# Designing a nanobody against an Actinomycetes carrier domain-containing protein

The target is a carrier domain-containing protein from Actinomycetes: MSNDVELEIMRYLESEFEDSGIDRCADIFALGYVNSLFALELVTFVERRFDITIGTDDLDLDNFRSVEAMARLVGTIRAAAGR

The starting nanobody, numbered sequentially along its chain, is: EVQLLESGGGLVQAGDSLRLSCAASGRTDSIKITGWFRQAPGKEREFVAAILWVIGLKYYADSVKGRFTISRDNAKNTVYLQMNSLKPEDTAIYYCAADDNENAPNPDDLENADYWGQGTQVTVSS

Predicted complex (target, then binder):
Amino acid sequence: MSNDVELEIMRYLESEFEDSGIDRCADIFALGYVNSLFALELVTFVERRFDITIGTDDLDLDNFRSVEAMARLVGTIRAAAGR
Amino acid sequence: EVQLLESGGGLVQAGDSLRLSCAASGRTDSIKITGWFRQAPGKEREFVAAILWVIGLKYYADSVKGRFTISRDNAKNTVYLQMNSLKPEDTAIYYCAADDNENAPNPDDLENADYWGQGTQVTVSS
């Protein structure tokens, strides 16, 4: 896992929420930052920024609850694709 | 107004599979999230799984992860719960729930949903 992935996700979220210092492990859904429309934008951001395809089996909320979780998903998908 | 109808329950043995269906009717274009709860006799109703309609983002209770799969068919306004490797502790009435509140910040809050089905019984014998 690259810390660069976490940093980019964190910058995106801080820009979208206008909130600095979002903890990398914080559950952004429980904190009230995410509604259903933003969930679509978030998945789209991750796919496009990191050039991956998030399949149906990976569309699990736990993969998107935190910066750390999203970064872990990116790494898993890249490894499976033999990046 | 939204109406939810569950089906697919029954009596099975431990290790078996079942697929539950939740068919929505009425003003279904407003539904943002659909999910499943269950209630065993003498216990509080507990969350099982949910799916967001727009993106298909799914969430599962820890007790069912790896065994249950939630899915949707938007053309039929139907949500499915595929239950594999069933255990006696999965015995319960399973309820479908849906909500049109797009501002719901967490699918776990679905327990306060506006629309509920009548329930379908699942019984798993040892």

Every structure and binding change described here is a computational prediction, not an experimental observation.

## CDR2 and the target's hydrophobic patch

What happens when the nanobody takes L57→A and N106→Y? The calculation strongly disfavors the candidate, and no reliable complex emerges. In the parent, the design being mutated, L57 rests against the target's L59, D60, L61 and F64, while N106 only grazes the target's F29. Alanine probably leaves this largely hydrophobic patch underfilled, though the tyrosine could also contribute.

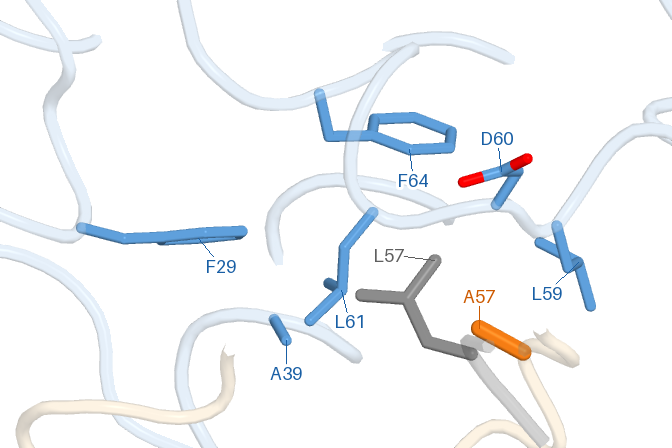
L57→A near the target's L59, L61 and F64, with the old side chain gray, the new one orange and target residues blue. In every panel, a dashed line is a polar contact in that particular model; the discussion ignores those that don't recur across predictions.

How about L57→Q with D108→S? This pair is also heavily disfavored, with no dependable binding mode. The binder's D108 has no lasting target contact to lose, so suspicion falls on putting a polar amide against greasy side chains.

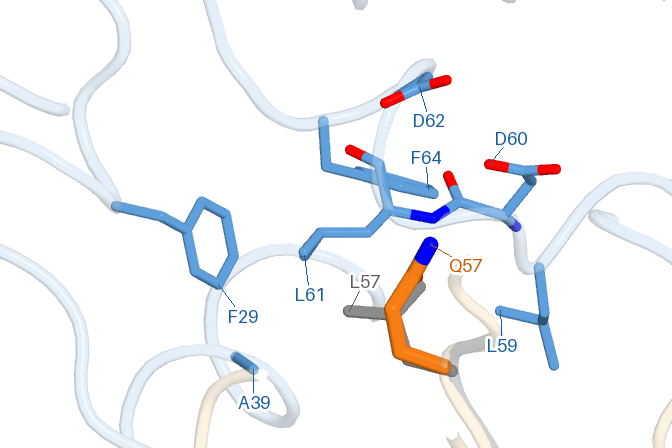
L57→Q laid onto the parent's pose, near the target's L59, L61 and F64.

Can the binder accommodate L57→E and E102→Q? The calculation comes down hard against them and cannot place the nanobody with confidence. E102 bonds to the target's S36 through its backbone, which glutamine could do equally well. Burying a charge at 57, beside the target's acidic D60, is the likelier problem.

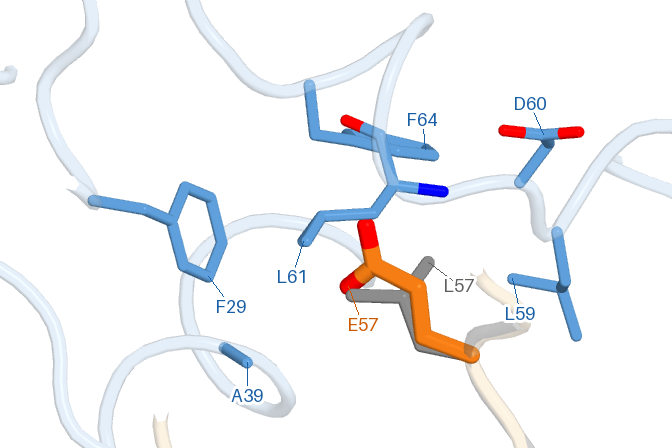
L57→E laid onto the parent's pose, beside the target's L59, D60, L61 and F64.

What do I55→L, N106→D and D108→V do together? They are disfavored, and the pose is again uncertain. Of the three original residues, only I55 makes firm contact, leaning on the target's helical L40 and V43. Leucine branches farther from the backbone and may fit less well, but the mutations cannot be separated.

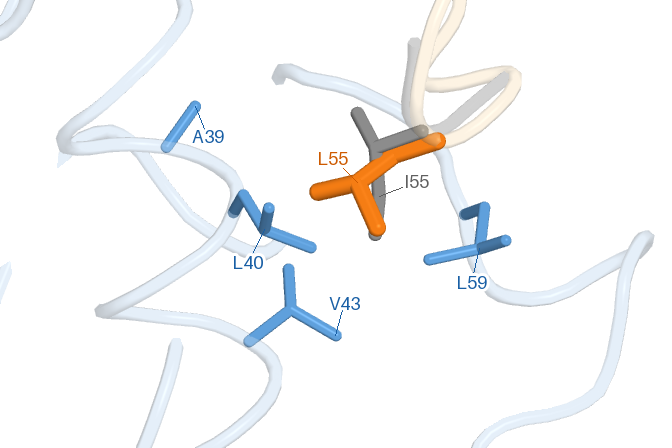
I55→L beside the target's A39, L40 and V43.

And I55→V with E102→D? The calculation favors this candidate, which becomes the parent. V55 keeps the target's L40 and V43 and adds A39, while the binder's L57 trades the target's D60 for V43. In CDR3, D102 lies against the target's N35 and hydrogen-bonds to both the backbone and side chain of S36. Either shorter residue could be allowing a snugger fit.

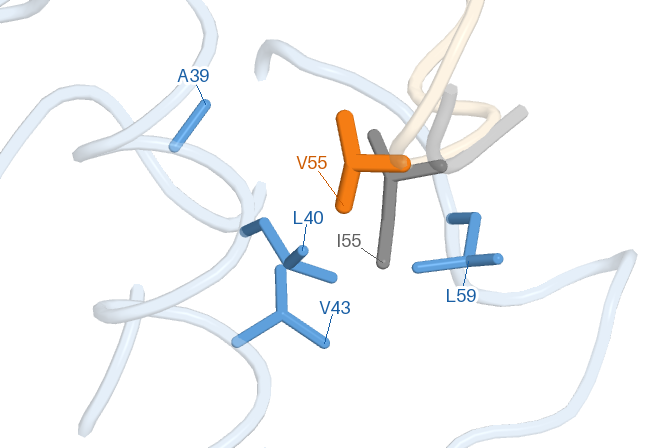
I55→V among the target's A39, L40 and V43.

How does CDR2 respond to L52→K, L57→I and K58→R? The candidate is strongly disfavored and has no trustworthy pose. The mutations put a charge at 52, near the target's A39, reshape the side chain touching its V43, L59 and F64, and replace a lysine that bonds to its T56 backbone. Any of these could be costly.

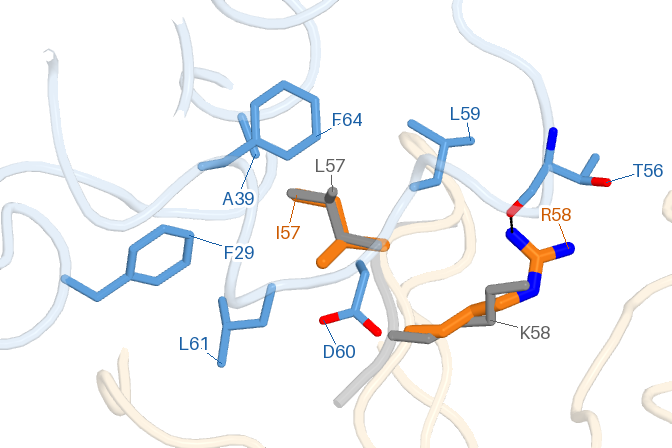
L57→I and K58→R near the target's T56, L59, L61 and F64.

## Around the target's S36 and L61

What follows from G56→N and D102→A? The pair is disfavored by the calculation. The binder's residue 56 just brushes the target's L59 either way. A102 still bonds to the target's S36 through its own backbone, but loses the contact with N35 and has no carboxylate to offer. Aspartate may suit this polar spot better, although losing glycine's flexibility could also matter.

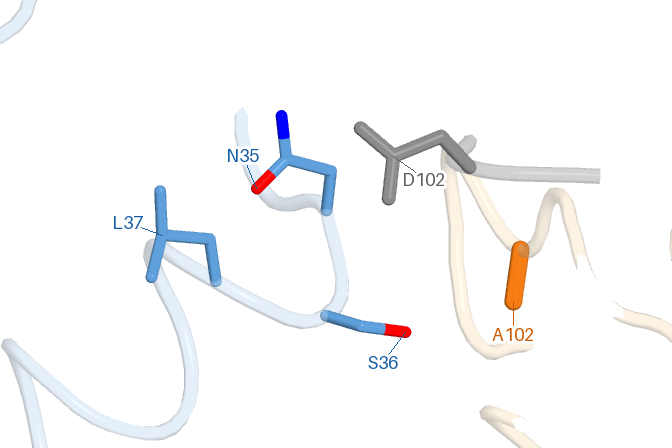
D102→A beside the target's N35, S36 and L37.

Do K32→Q, G56→A and Y59→A make a difference? The calculation is essentially indifferent, so the parent stays. In CDR1, Q32 hydrogen-bonds to the target's S36, which lysine simply lay against. The binder's A56 remains marginal, and its A59 still touches the target's L61. The aromatic ring looks dispensable, unless the other mutations mask its loss.

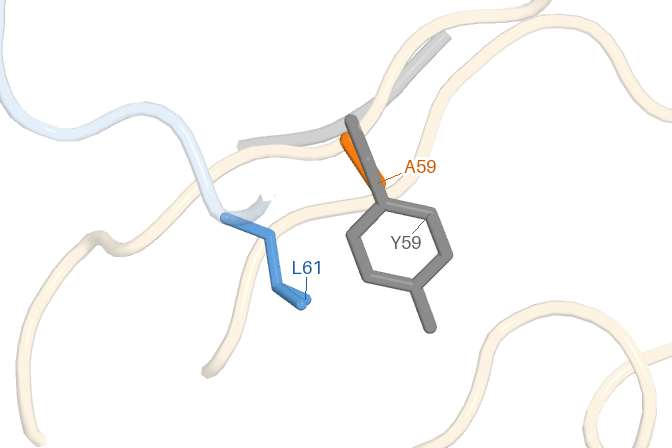
Y59→A next to the target's L61.

## CDR3 and the target's D27 to N35 stretch

Where do W53→E and D108→Y lead? To a candidate the calculation favors, and both mutations carry forward. The binder's residue 53 makes no stable target contact before or after. Y108, however, reaches the target where aspartate did not, lying against D27, F29 and A30 and hydrogen-bonding to D27 and R65. Tyrosine's ring and hydroxyl suit such a mixed surface, a plausible but unisolated source of the gain.

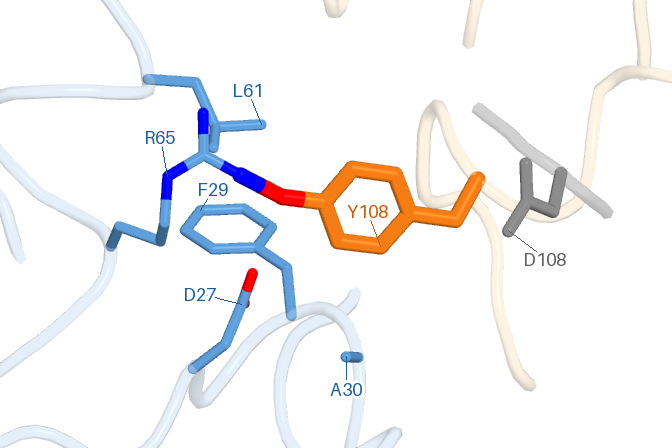
D108→Y near the target's D27, F29, A30 and R65, with the old binder laid onto the new pose.

What about L52→I, A104→P and P105→I? The trio is favored and gives the next parent. I52 settles against the target's S36, and two previously unengaged CDR3 positions join in. P104 meets the target's G32, while I105 touches its F29 and N35 and pairs backbones with V34. Replacing proline at 105 frees a backbone NH, which may permit that pairing. The binder's Y108, meanwhile, loses most of its hold.

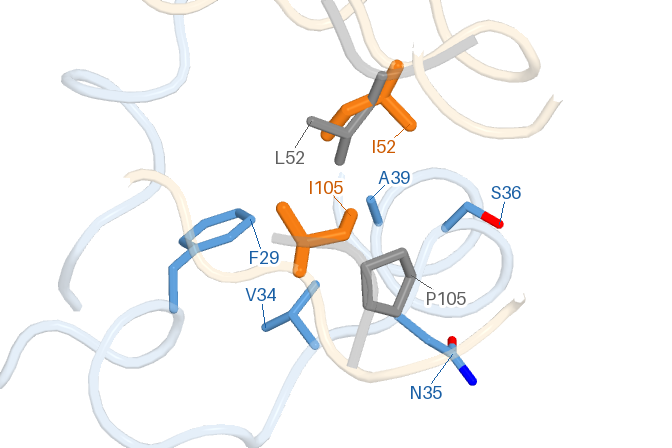
P105→I and L52→I near the target's F29, V34, N35 and S36.

## The target's L40 helix and the loops beside it

Does the balance shift with V54→L and Y108→E? The candidate is neither favored nor disfavored, and the parent is kept. L54 holds on to the target's L40 and swaps S36 for L37. E108 makes no persistent contact, but tyrosine was by now only skimming the target, so there was probably little to lose.

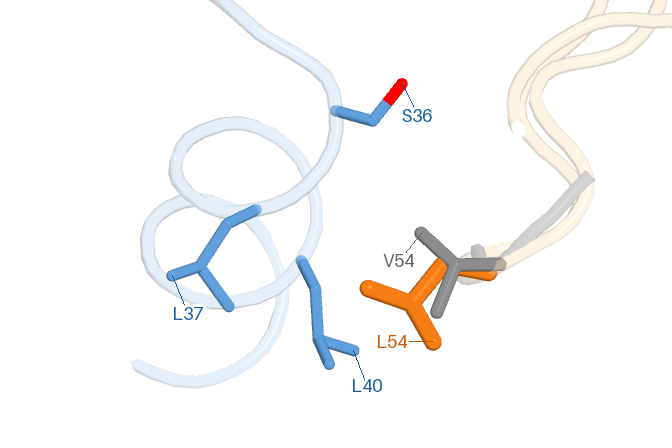
V54→L beside the target's S36, L37 and L40.

How do V54→P and P104→I fare? The calculation disfavors them. I104 touches the target's G32 just as proline did, whereas P54 loses the target's S36 and hardly reaches L40. Weaker packing or a constrained CDR2 backbone is a reasonable guess, though 104 also gives up proline's rigidity.

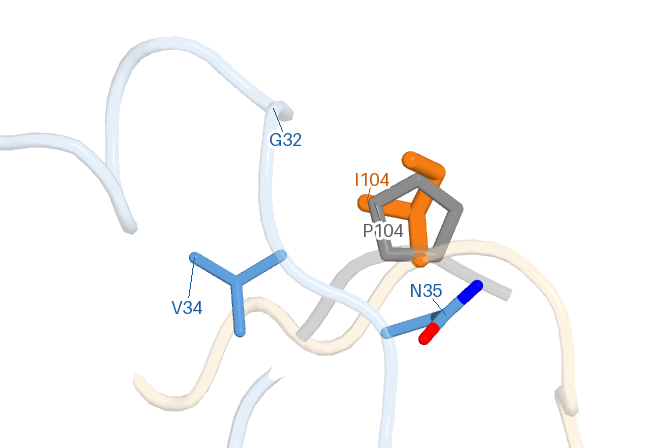
P104→I near the target's G32, V34 and N35.

What is the verdict on L57→Y with P104→R? It is disfavored, despite new hydrogen bonds from Y57 to the target's A39 backbone and from R104 to its A30 backbone. Tyrosine keeps the target's F29 and F64 and reaches V43, but abandons L59, D60 and L61. The binder's I52, V54 and I105 each lose a contact too, suggesting that the larger side chains unsettle the fit.

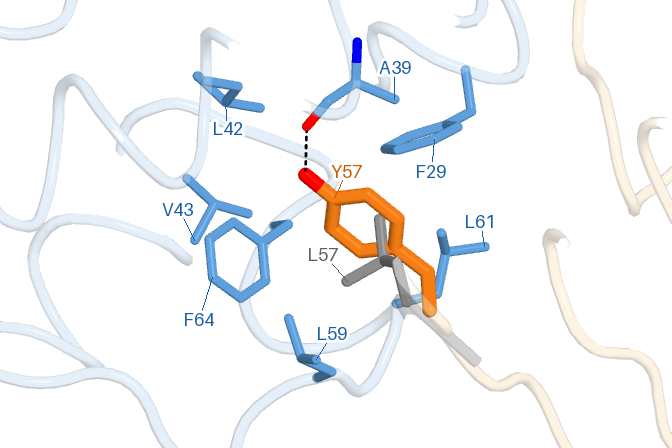
L57→Y among the target's F29, A39, V43 and F64.

What comes of V55→W, N103→M and Y108→W? The calculation strongly disfavors them and finds no convincing complex. The binder's N103 and Y108 are peripheral, but V55 nestles against the target's A39, L40 and V43. Tryptophan is probably too bulky there.

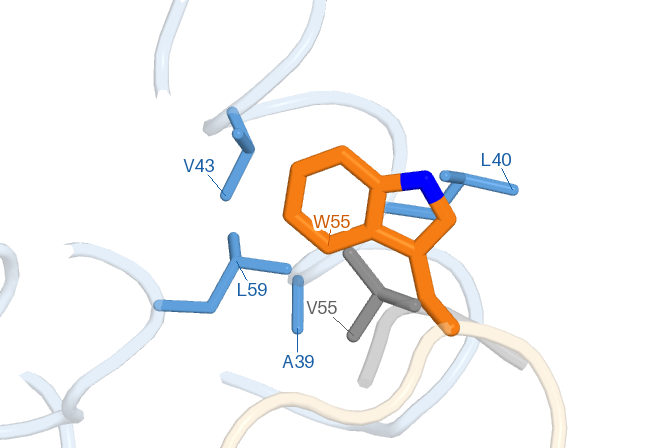
V55→W at the target's A39, L40 and V43.

## The edges of the interface

Do N103→G and N112→D change anything? Yes, the pair is favored by the calculation and is carried forward. The contacts do not explain why: the binder's residue 103 only brushes the target, and 112 has no consistent contact before or after. Glycine might ease the loop's shape, but that is speculation.

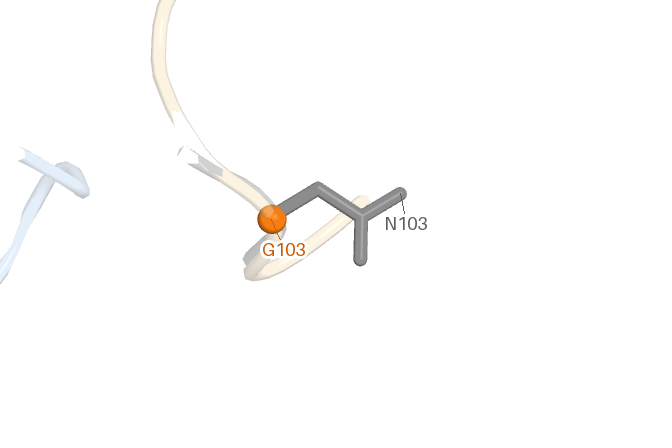
N103→G, with no target residue close enough to be drawn.

What is the effect of K58→R, P104→E and Y108→E? This combination is heavily disfavored. R58 keeps its backbone pairing with the target's L59 and L61, but loses lysine's side-chain hydrogen bonds to the T56 and L59 backbone. E104 still touches the target's G32, E108 stays detached, and the binder's L57 and P107 both lose the target's F29. Since Y108→E appeared earlier in a neutral candidate, arginine's poorer fit or the change at 104 is more suspect.

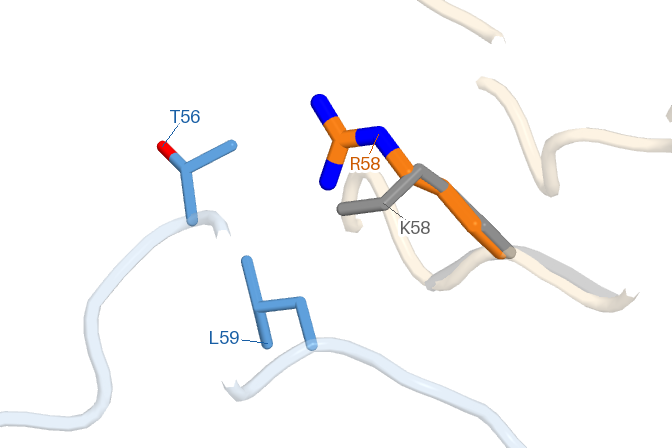
K58→R beside the target's T56 and L59.

## What this target wants

The best design is the candidate that introduced N103→G and N112→D, which the calculation favors far above the start and models in a confident pose: EVQLLESGGGLVQAGDSLRLSCAASGRTDSIKITGWFRQAPGKEREFVAAIIEVVGLKYYADSVKGRFTISRDNAKNTVYLQMNSLKPEDTAIYYCAADDNDGPINPYDLEDADYWGQGTQVTVSS

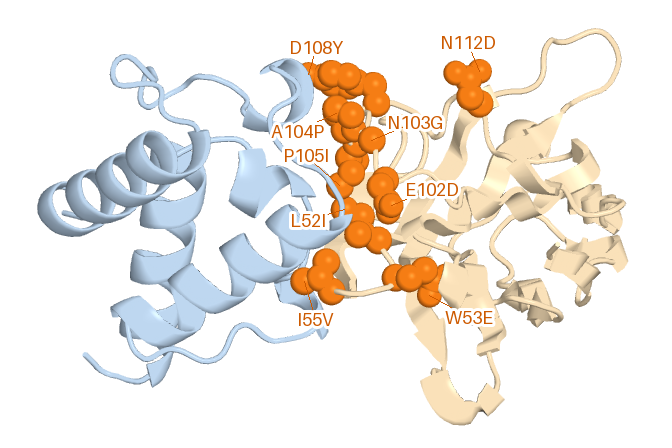
The final complex, with the target pale blue, the binder pale orange and side chains that differ from the start as orange spheres.

Mutations always came in groups, so preferences at single positions are inferences. The predictions favor a hydrophobic CDR2, with leucine at 57 against the target's F29, L59, L61 and F64, a compact valine at 55 against its A39, L40 and V43, and valine or leucine at 54 against its L40. The binder's I52 rests on the target's S36. Lysine is preferred at 58, where both side chain and backbone bond to the target's backbone, and the framework's K65 forms a salt bridge with the target's D62.

In CDR3, the predictions favor aspartate at 102 near the target's N35 and S36, glycine at 103 and proline at 104 against its G32. A hydrophobic I105 pairs backbones with the target's V34, and P107 covers its F29, A30 and L61. The binder's positions 59 and 108 appear more forgiving.

The calculation disfavors every candidate that replaces the binder's L57, and likewise those with leucine or tryptophan at 55, proline at 54 or arginine at 58. Extra hydrogen bonds do not appear to make up for disturbed hydrophobic packing.